# Tuning a minibinder against a Bacillales transcriptional regulator

The target is a putative transcriptional regulator from Bacillales, or possibly one domain of it.

Target sequence: MSFDYKPFFKTLIDKEVTREQIKKDLQLSPATMAKLAKGENISMSVVDKLCDYLKCEVEDIISHVKSNKE

The binder is a 92-residue minibinder that starts as: DEVVLDLEVTVPELGMELLIFMDKKGGFAVIAVAEGVSMILKVDKNGNEKLIAQAAPGREHKLDKVARDFLNVVRDLLPEIYKMYREALANQ

Predicted starting complex, target first:
């Protein structure tokens, strides 16, 4: 079970917000930024902060990657 | 718009990883981080470019070099990116 954060990076592009800008403004830790870049789980409180900052919905931050098991 | 191609390209000699998104309208966007500089490049179907770059605190002196390296890499990749895009469309 994994999540894909490519929607988050696309939303950064759409909103013209750099990783450094959002990291600075939300005071996100380097560990949190690394988790986003690596596709590792982040807390829902971080997701909430990202949605509030970018004025978007959760599906604009993450998607659920379906397993090949069908 | 709907993304029809996304790519991950690693350029180890520059310490750069690029995420490239293309939509079915022919535009693309690239994001990368290198040497404490974060970059977003948007290119429309006509080739008009918009670059947004921001350096982390203490890395501002790196911004011009990293942005130039980034744009050079993207320009070097463009022919192959468009080739893959056209092939994806032709197979459907």
């Amino acid at each position: 079970m994994s999540f894909d954060y490519k929607p988050f990076f696309k939303t950064l592009i759409d909103k013209e917000v750099t990783r450094e800008q959002i990291k600075k403004d939300l005071q996100l830790s380097p560990a949190t930024m690394a988790k986003l870049a690596k596709g590792e789980n982040i807390s829902m409180s971080v997701v909430d902060k990202l949605c509030d900052y970018l004025k978007c919905e959760v599906e604009d931050i993450i998607s659920h990657v379906k397993s090949n098991k069908e | 718009d709907e993304v029809v191609l996304d790519l991950e390209v690693t350029v180890p000699e520059l310490g750069m990883e690029l995420l490239i998104f293309m939509d079915k309208k022919g535009g693309f966007a690239v994001i990368a981080v290198a040497e404490g500089v974060s970059m977003i490049l948007k290119v429309d179907k006509n080739g008009n470019e918009k670059l947004i770059a921001q350096a982390a605190p203490g890395r501002e002196h790196k911004l011009d070099k990293v942005a130039r390296d980034f744009l050079n890499v993207v320009r070097d990749l463009l022919p192959e990116i468009y080739k893959m895009y056209r092939e994806a469309l032709a197979n459907q």

The site of interest runs from K6 to Q21 of the target. K6, F9, K10, L12, I13 and D14 lie on a helix, E16, V17 and T18 in a loop, and R19, E20 and Q21 on the next helix.

All structures and binding outcomes here are computational estimates, and none has been measured. Each trial makes a mutation in the running best and is compared with it.

## The binder's central strands

Trial 1 makes F21->Y on the binder's second strand, which is predicted to be detrimental to binding. Tyrosine adds a hydroxyl to the aromatic ring, but neither this variant nor the start can be placed reliably on the target, so no contact explains the result. The start remains the running best.

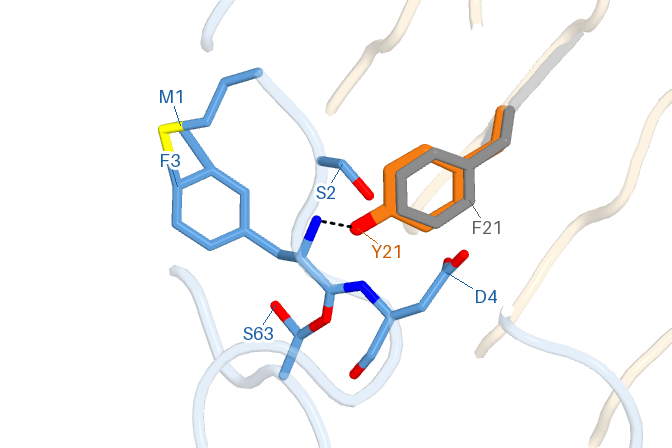
F21->Y with the old binder laid onto the new pose, showing the old side chain in gray, the new one in orange and target M1, S2, F3, D4 and S63 in blue. The close-ups each come from a single predicted structure, whose polar contacts are dashed; the text follows the consensus of the predictions, so the two can differ.

Trial 2 makes L19->P on the same strand, and binding would probably be compromised. Again the binding geometry is uncertain. Proline lacks the backbone NH that strands use to pair, so it may disturb the binder's sheet.

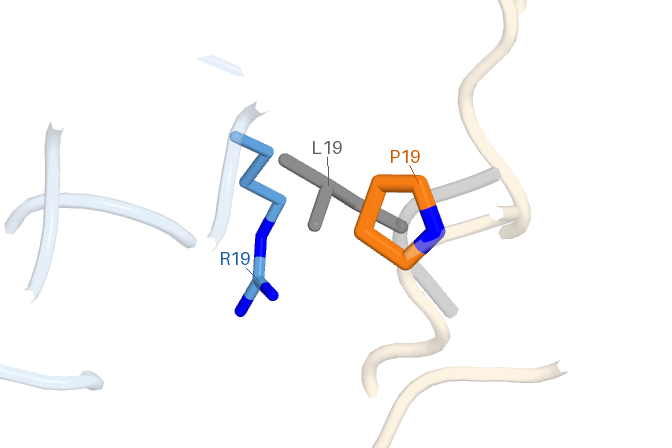
L19->P near target R19, with the old binder laid onto the new pose.

Trial 3 tests S38->T on the fourth strand, and the predicted verdict is an impaired binder. Threonine usually suits a strand, and without a dependable model of either complex, the cost of its extra methyl group goes unexplained.

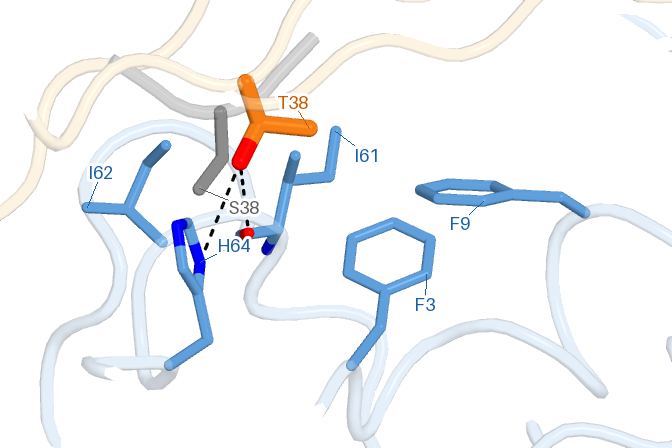
S38->T near target F3, F9, I61, I62 and H64, with the old binder laid onto the new pose.

In trial 4, I31->N on the third strand is expected to raise affinity greatly. With isoleucine the binder has no well-defined place on the target, and with asparagine it settles into one. N31 rests against target F9, I13 and R19. Its side chain hydrogen-bonds to the backbone of F9 and to R19, while its own backbone also bonds to R19.

A small amide can both donate and accept hydrogen bonds, so it probably satisfies polar groups that isoleucine could only cover. This variant becomes the running best.

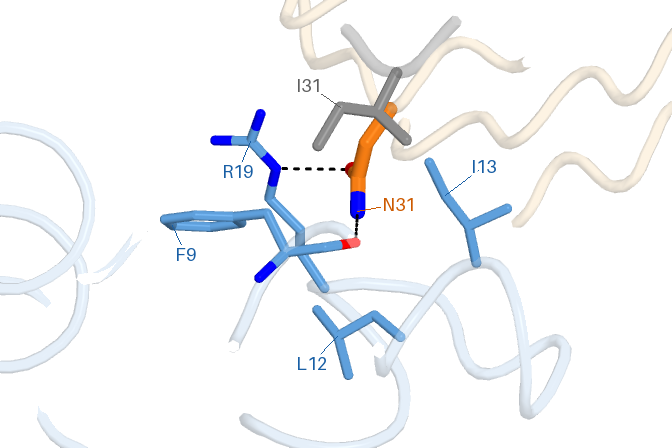
I31->N beside target F9, L12, I13 and R19.

In trial 5, N31->Q appears in the model to impair binding. Glutamine still lies against target F9, I13 and R19, and its side chain still bonds to R19. However, the bond to the F9 backbone and the bond from the binder's backbone to R19 disappear, and binder S38 loses touch with R19. The same amide, one carbon farther out, seems to fit less well, so N31 stays.

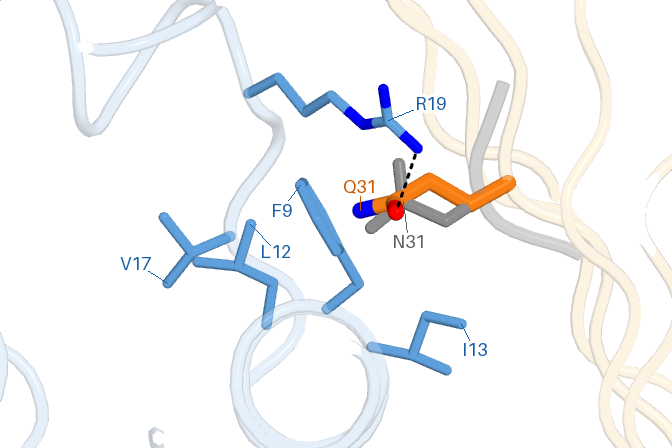
N31->Q beside target F9, L12, I13, V17 and R19.

## The outer strands and the rim of the interface

Trial 6 applies A55->K to the fifth strand and is predicted to harm binding. Both residues only graze target E20, so the new positive charge finds no salt bridge. Meanwhile the binder's neighbouring A56 loses its contact with E20, which may account for the decline.

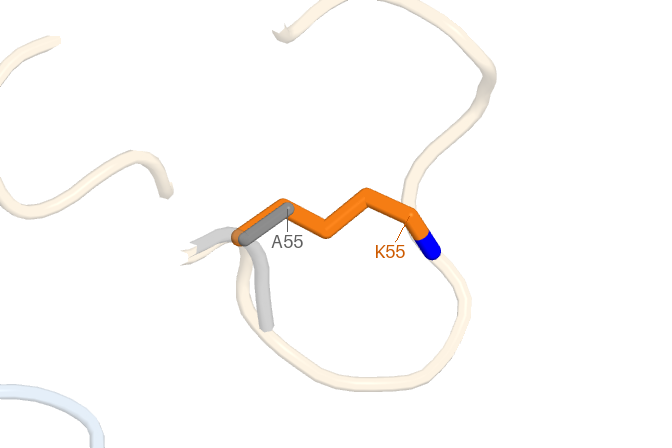
A55->K, with no target residue close enough to draw.

With L5->A on the first strand in trial 7, binding would probably be untouched. Neither side chain keeps a steady contact with the target, which may be why trimming it matters so little. A tie does not replace the running best, so L5 stays.

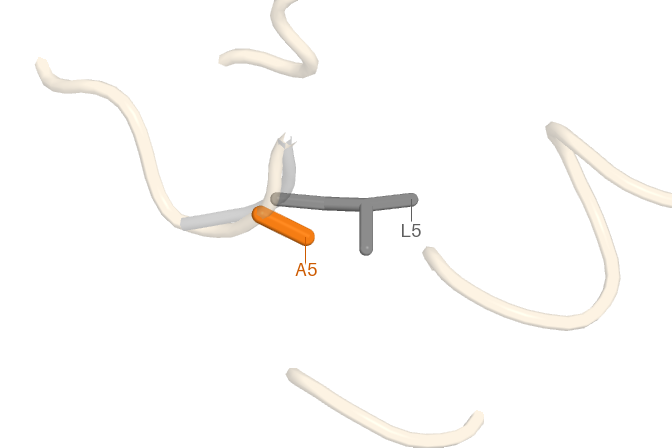
L5->A, with no target residue near enough to show.

Trial 8 tests V33->Q on the third strand, and the computed verdict is an equivalent binder. Valine only brushes target R19, whereas glutamine lies against it and hydrogen-bonds to target E20. Binder E17 also gains a salt bridge with R19. These polar contacts may only repay the cost of shedding water and ordering flexible side chains. The mutation is not kept.

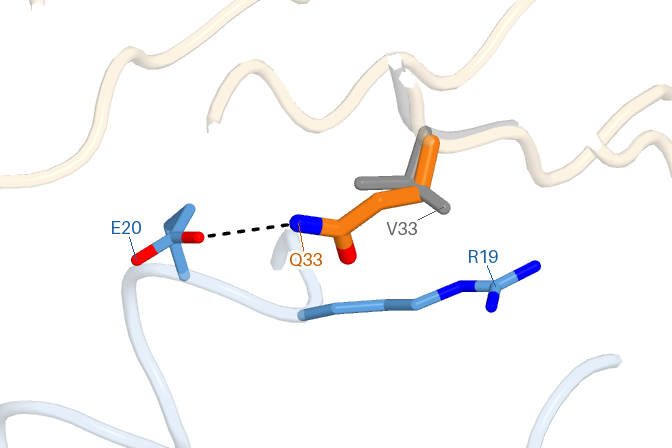
V33->Q beside target R19 and E20.

In trial 9, E8->P on the first strand is expected to leave affinity intact. Neither residue engages the target consistently, and a new contact between binder L19 and target K6 brings no net predicted gain. Proline seems to be tolerated here, but it is not carried forward.

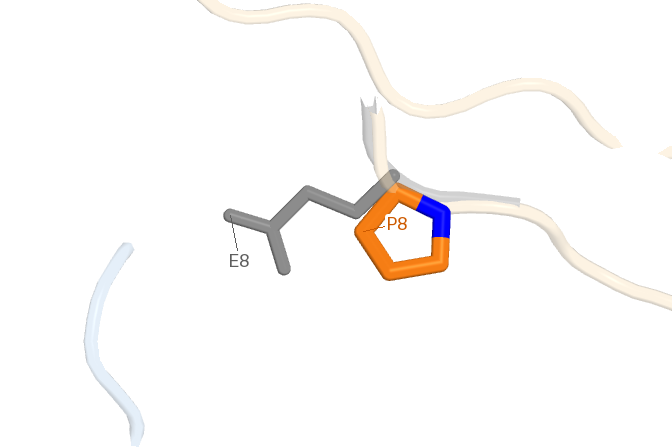
E8->P, with no target residue within drawing range.

## Facing the target's loop and the helix before it

In trial 10, I40->M on the fourth strand appears to impair modelled binding. Both side chains lie across target I13, E16, V17 and T18, so the contacts do not explain the difference. One possibility is that branched isoleucine supports the strand and holds its shape better than flexible methionine.

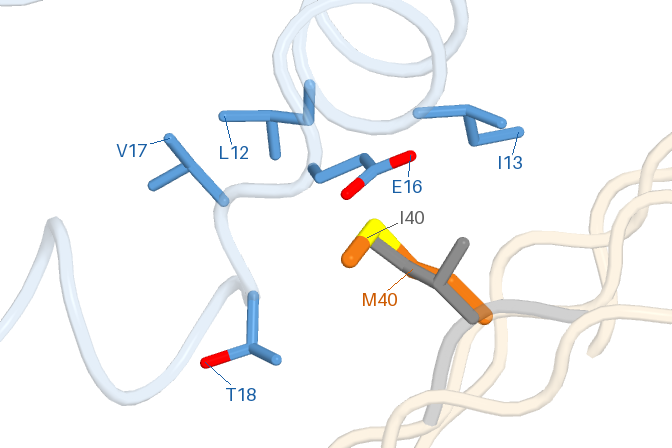
I40->M beside target L12, I13, E16, V17 and T18.

Applied to the first strand in trial 11, D6->R is predicted to be severely detrimental to binding. Binder D6 sits against target K6 and forms a salt bridge with it. With arginine, the complex can no longer be modelled reliably. A likely reason is that a bulky positive group now faces the lysine, turning attraction into repulsion.

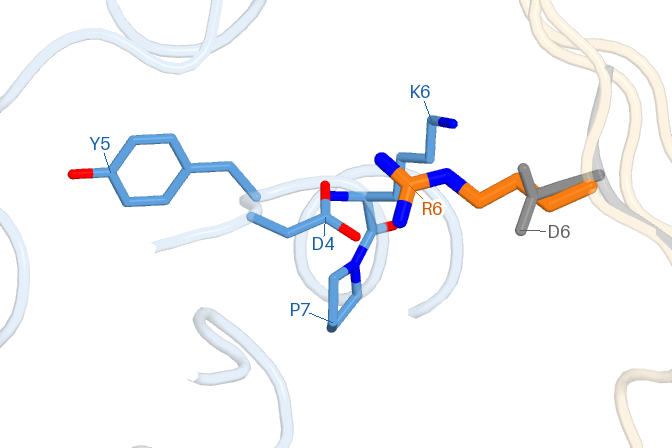
D6->R laid onto the earlier design's pose, near target D4, Y5, K6 and P7.

With D1->S at the binder's N-terminus in trial 12, binding would probably be improved. This loop residue only skims target K10 before and after, so the contacts offer no explanation. The variant becomes the running best, which now carries I31->N + D1->S.

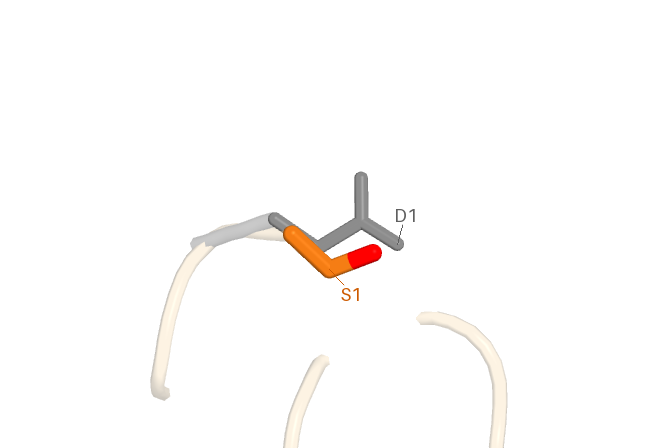
D1->S, with no target residue close enough to draw.

Trial 13 tests L7->M on the first strand, and the prediction is an equivalent binder. Neither residue makes lasting contact with the target. Side chains alternate sides along a strand, so position 7 probably points away from the face that binder D6 presents. L7 stays.

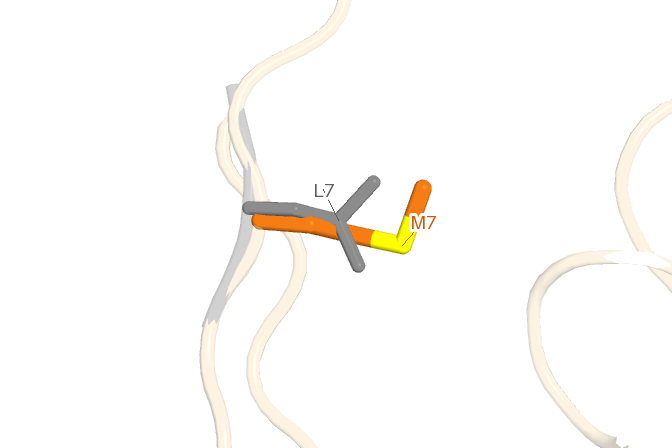
L7->M, with no target residue near enough to show.

In trial 14, F21->L on the second strand is expected to lower affinity sharply. The phenylalanine ring spans target K6, F9, K10 and I13, while leucine reaches only K10. Binder E8 gains a salt bridge with target K6, and binder L19 comes to touch that lysine too, but these do not compensate.

Target F9, I13 and the hydrocarbon stems of the lysines form a broad nonpolar patch. Leucine is hydrophobic but seems too small to cover it, and F21 stays.

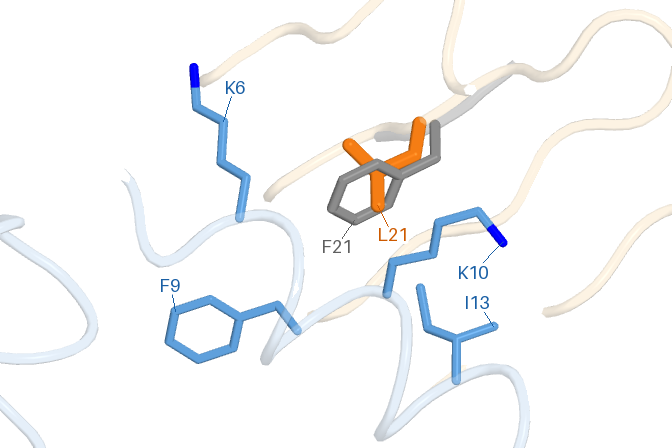
F21->L beside target K6, F9, K10 and I13.

In trial 15, K42->V on the fourth strand appears in the model to impair binding severely. Binder K42 rests on target I13 and forms a salt bridge with target E16, whereas the valine variant has no reliable placement. Valine has neither lysine's reach nor its charge, and either loss could matter.

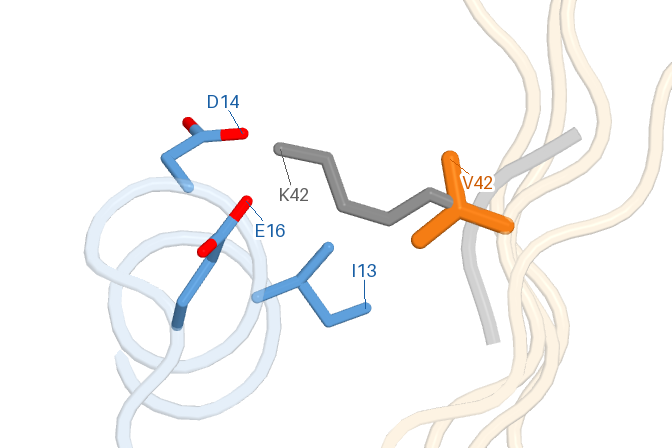
K42->V laid onto the earlier design's pose, near target I13, D14 and E16.

Trial 16 applies L19->V to the second strand and is predicted to be neutral for binding. Valine keeps leucine's contact with target F9 and adds one with target K6, while binder D6 loses its salt bridge to that lysine. The gain and the loss may offset each other, and the running best is unchanged. This also suggests that D6->R does more harm than simply removing the bridge.

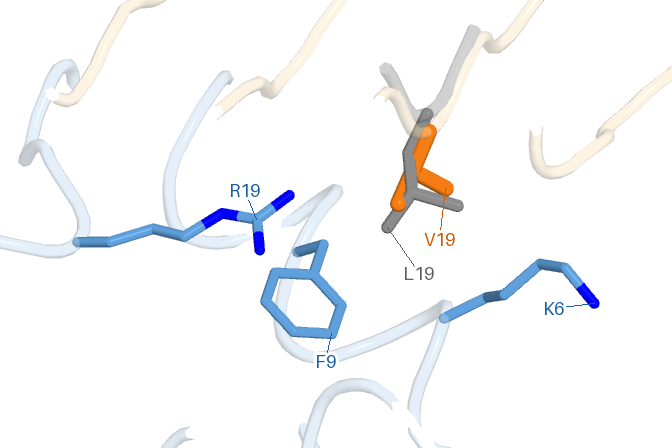
L19->V beside target K6, F9 and R19.

With K42->A in trial 17, binding would probably be badly compromised. Alanine scarcely reaches target I13 and cannot form the salt bridge with target E16, and binder I40 loses its contact with E16 as well. Together with the valine result, this suggests that position 42 needs a long, positive side chain, though neither trial separates length from charge.

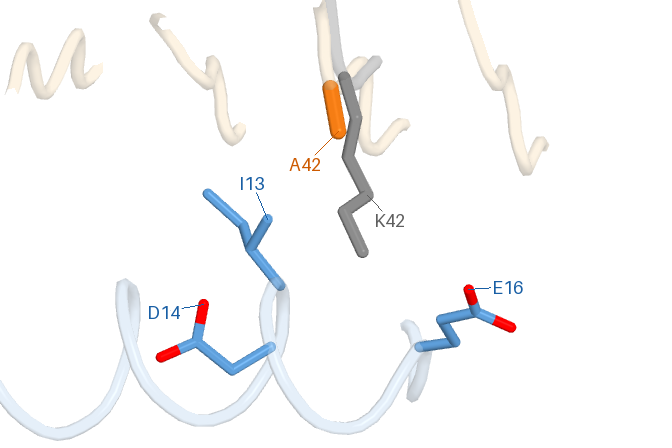
K42->A beside target I13, D14 and E16.

## Around the target's T18 and R19

Trial 18 tests Q54->T on the fifth strand, and the modelled verdict is an equivalent binder. Glutamine lies against target T18, E20 and Q21, hydrogen-bonding to T18 and Q21. Threonine gives up Q21 but keeps the rest. Binder I52 now touches target T18 and binder E8 touches target K6, which may make up the difference. Q54 stays.

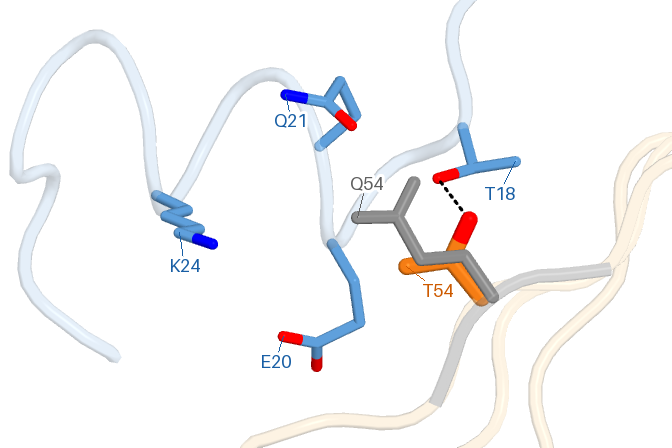
Q54->T beside target T18, E20, Q21 and K24.

In trial 19, N31->W on the third strand is expected to lower affinity greatly. Tryptophan still presses against target F9, I13 and R19 but makes none of asparagine's hydrogen bonds. Binder S38 also loses contact with target R19 and E20, suggesting that the large ring props the surfaces apart. N31 is retained.

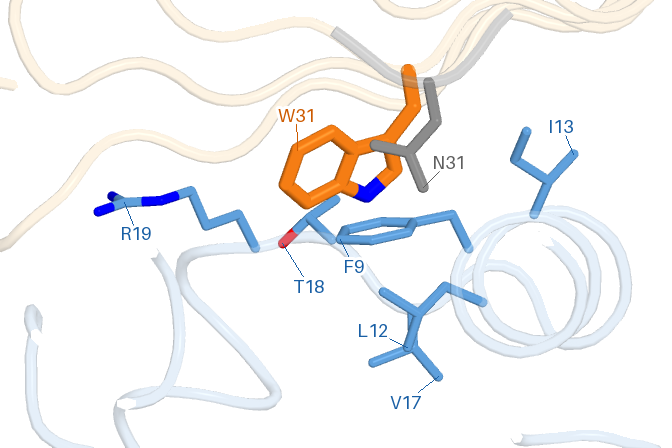
N31->W beside target F9, L12, I13, V17, T18 and R19.

## The whole interface

The best design overall carries I31->N + D1->S. It has a confidently modelled interface and is predicted to bind far better than the start.

Final sequence: SEVVLDLEVTVPELGMELLIFMDKKGGFAVNAVAEGVSMILKVDKNGNEKLIAQAAPGREHKLDKVARDFLNVVRDLLPEIYKMYREALANQ

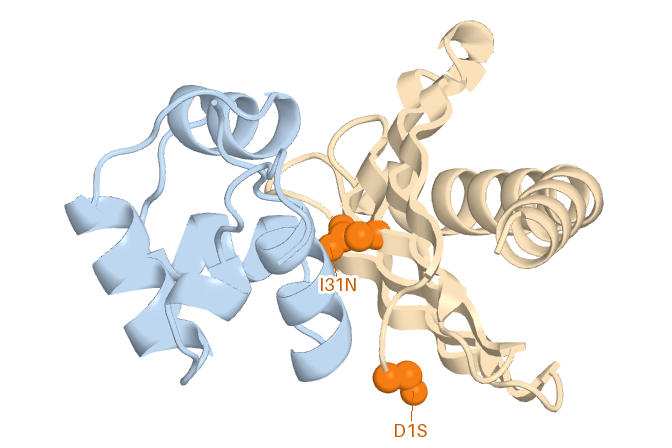
The final complex, with the target in pale blue, the binder in pale orange and the side chains from I31->N + D1->S as orange spheres.

The predictions favor a binder that lays a sheet across the target's helices and loop, with asparagine at position 31 to hydrogen-bond to the target's F9 backbone and R19. Both size and polarity seem to count there, since glutamine, isoleucine and tryptophan all fare worse. They also favor phenylalanine at 21 over target K6, F9, K10 and I13, and isoleucine over methionine at 40 along the target's loop. Complementary charges flank this core, with binder K42 reaching across target I13 to E16 and binder D6 facing target K6.

The predictions prefer serine to aspartate at binder position 1, for reasons the contacts do not reveal, and tolerate the substitutions tried at 5, 7, 8, 33 and 54, along with valine at 19. They argue most strongly against a hydrophobic residue at 31, a smaller aliphatic one at 21, a short uncharged one at 42 and arginine at 6. Lysine at 55 is also disfavored, as are tyrosine at 21, proline at 19 and threonine at 38, though those last three are tested only in the starting design.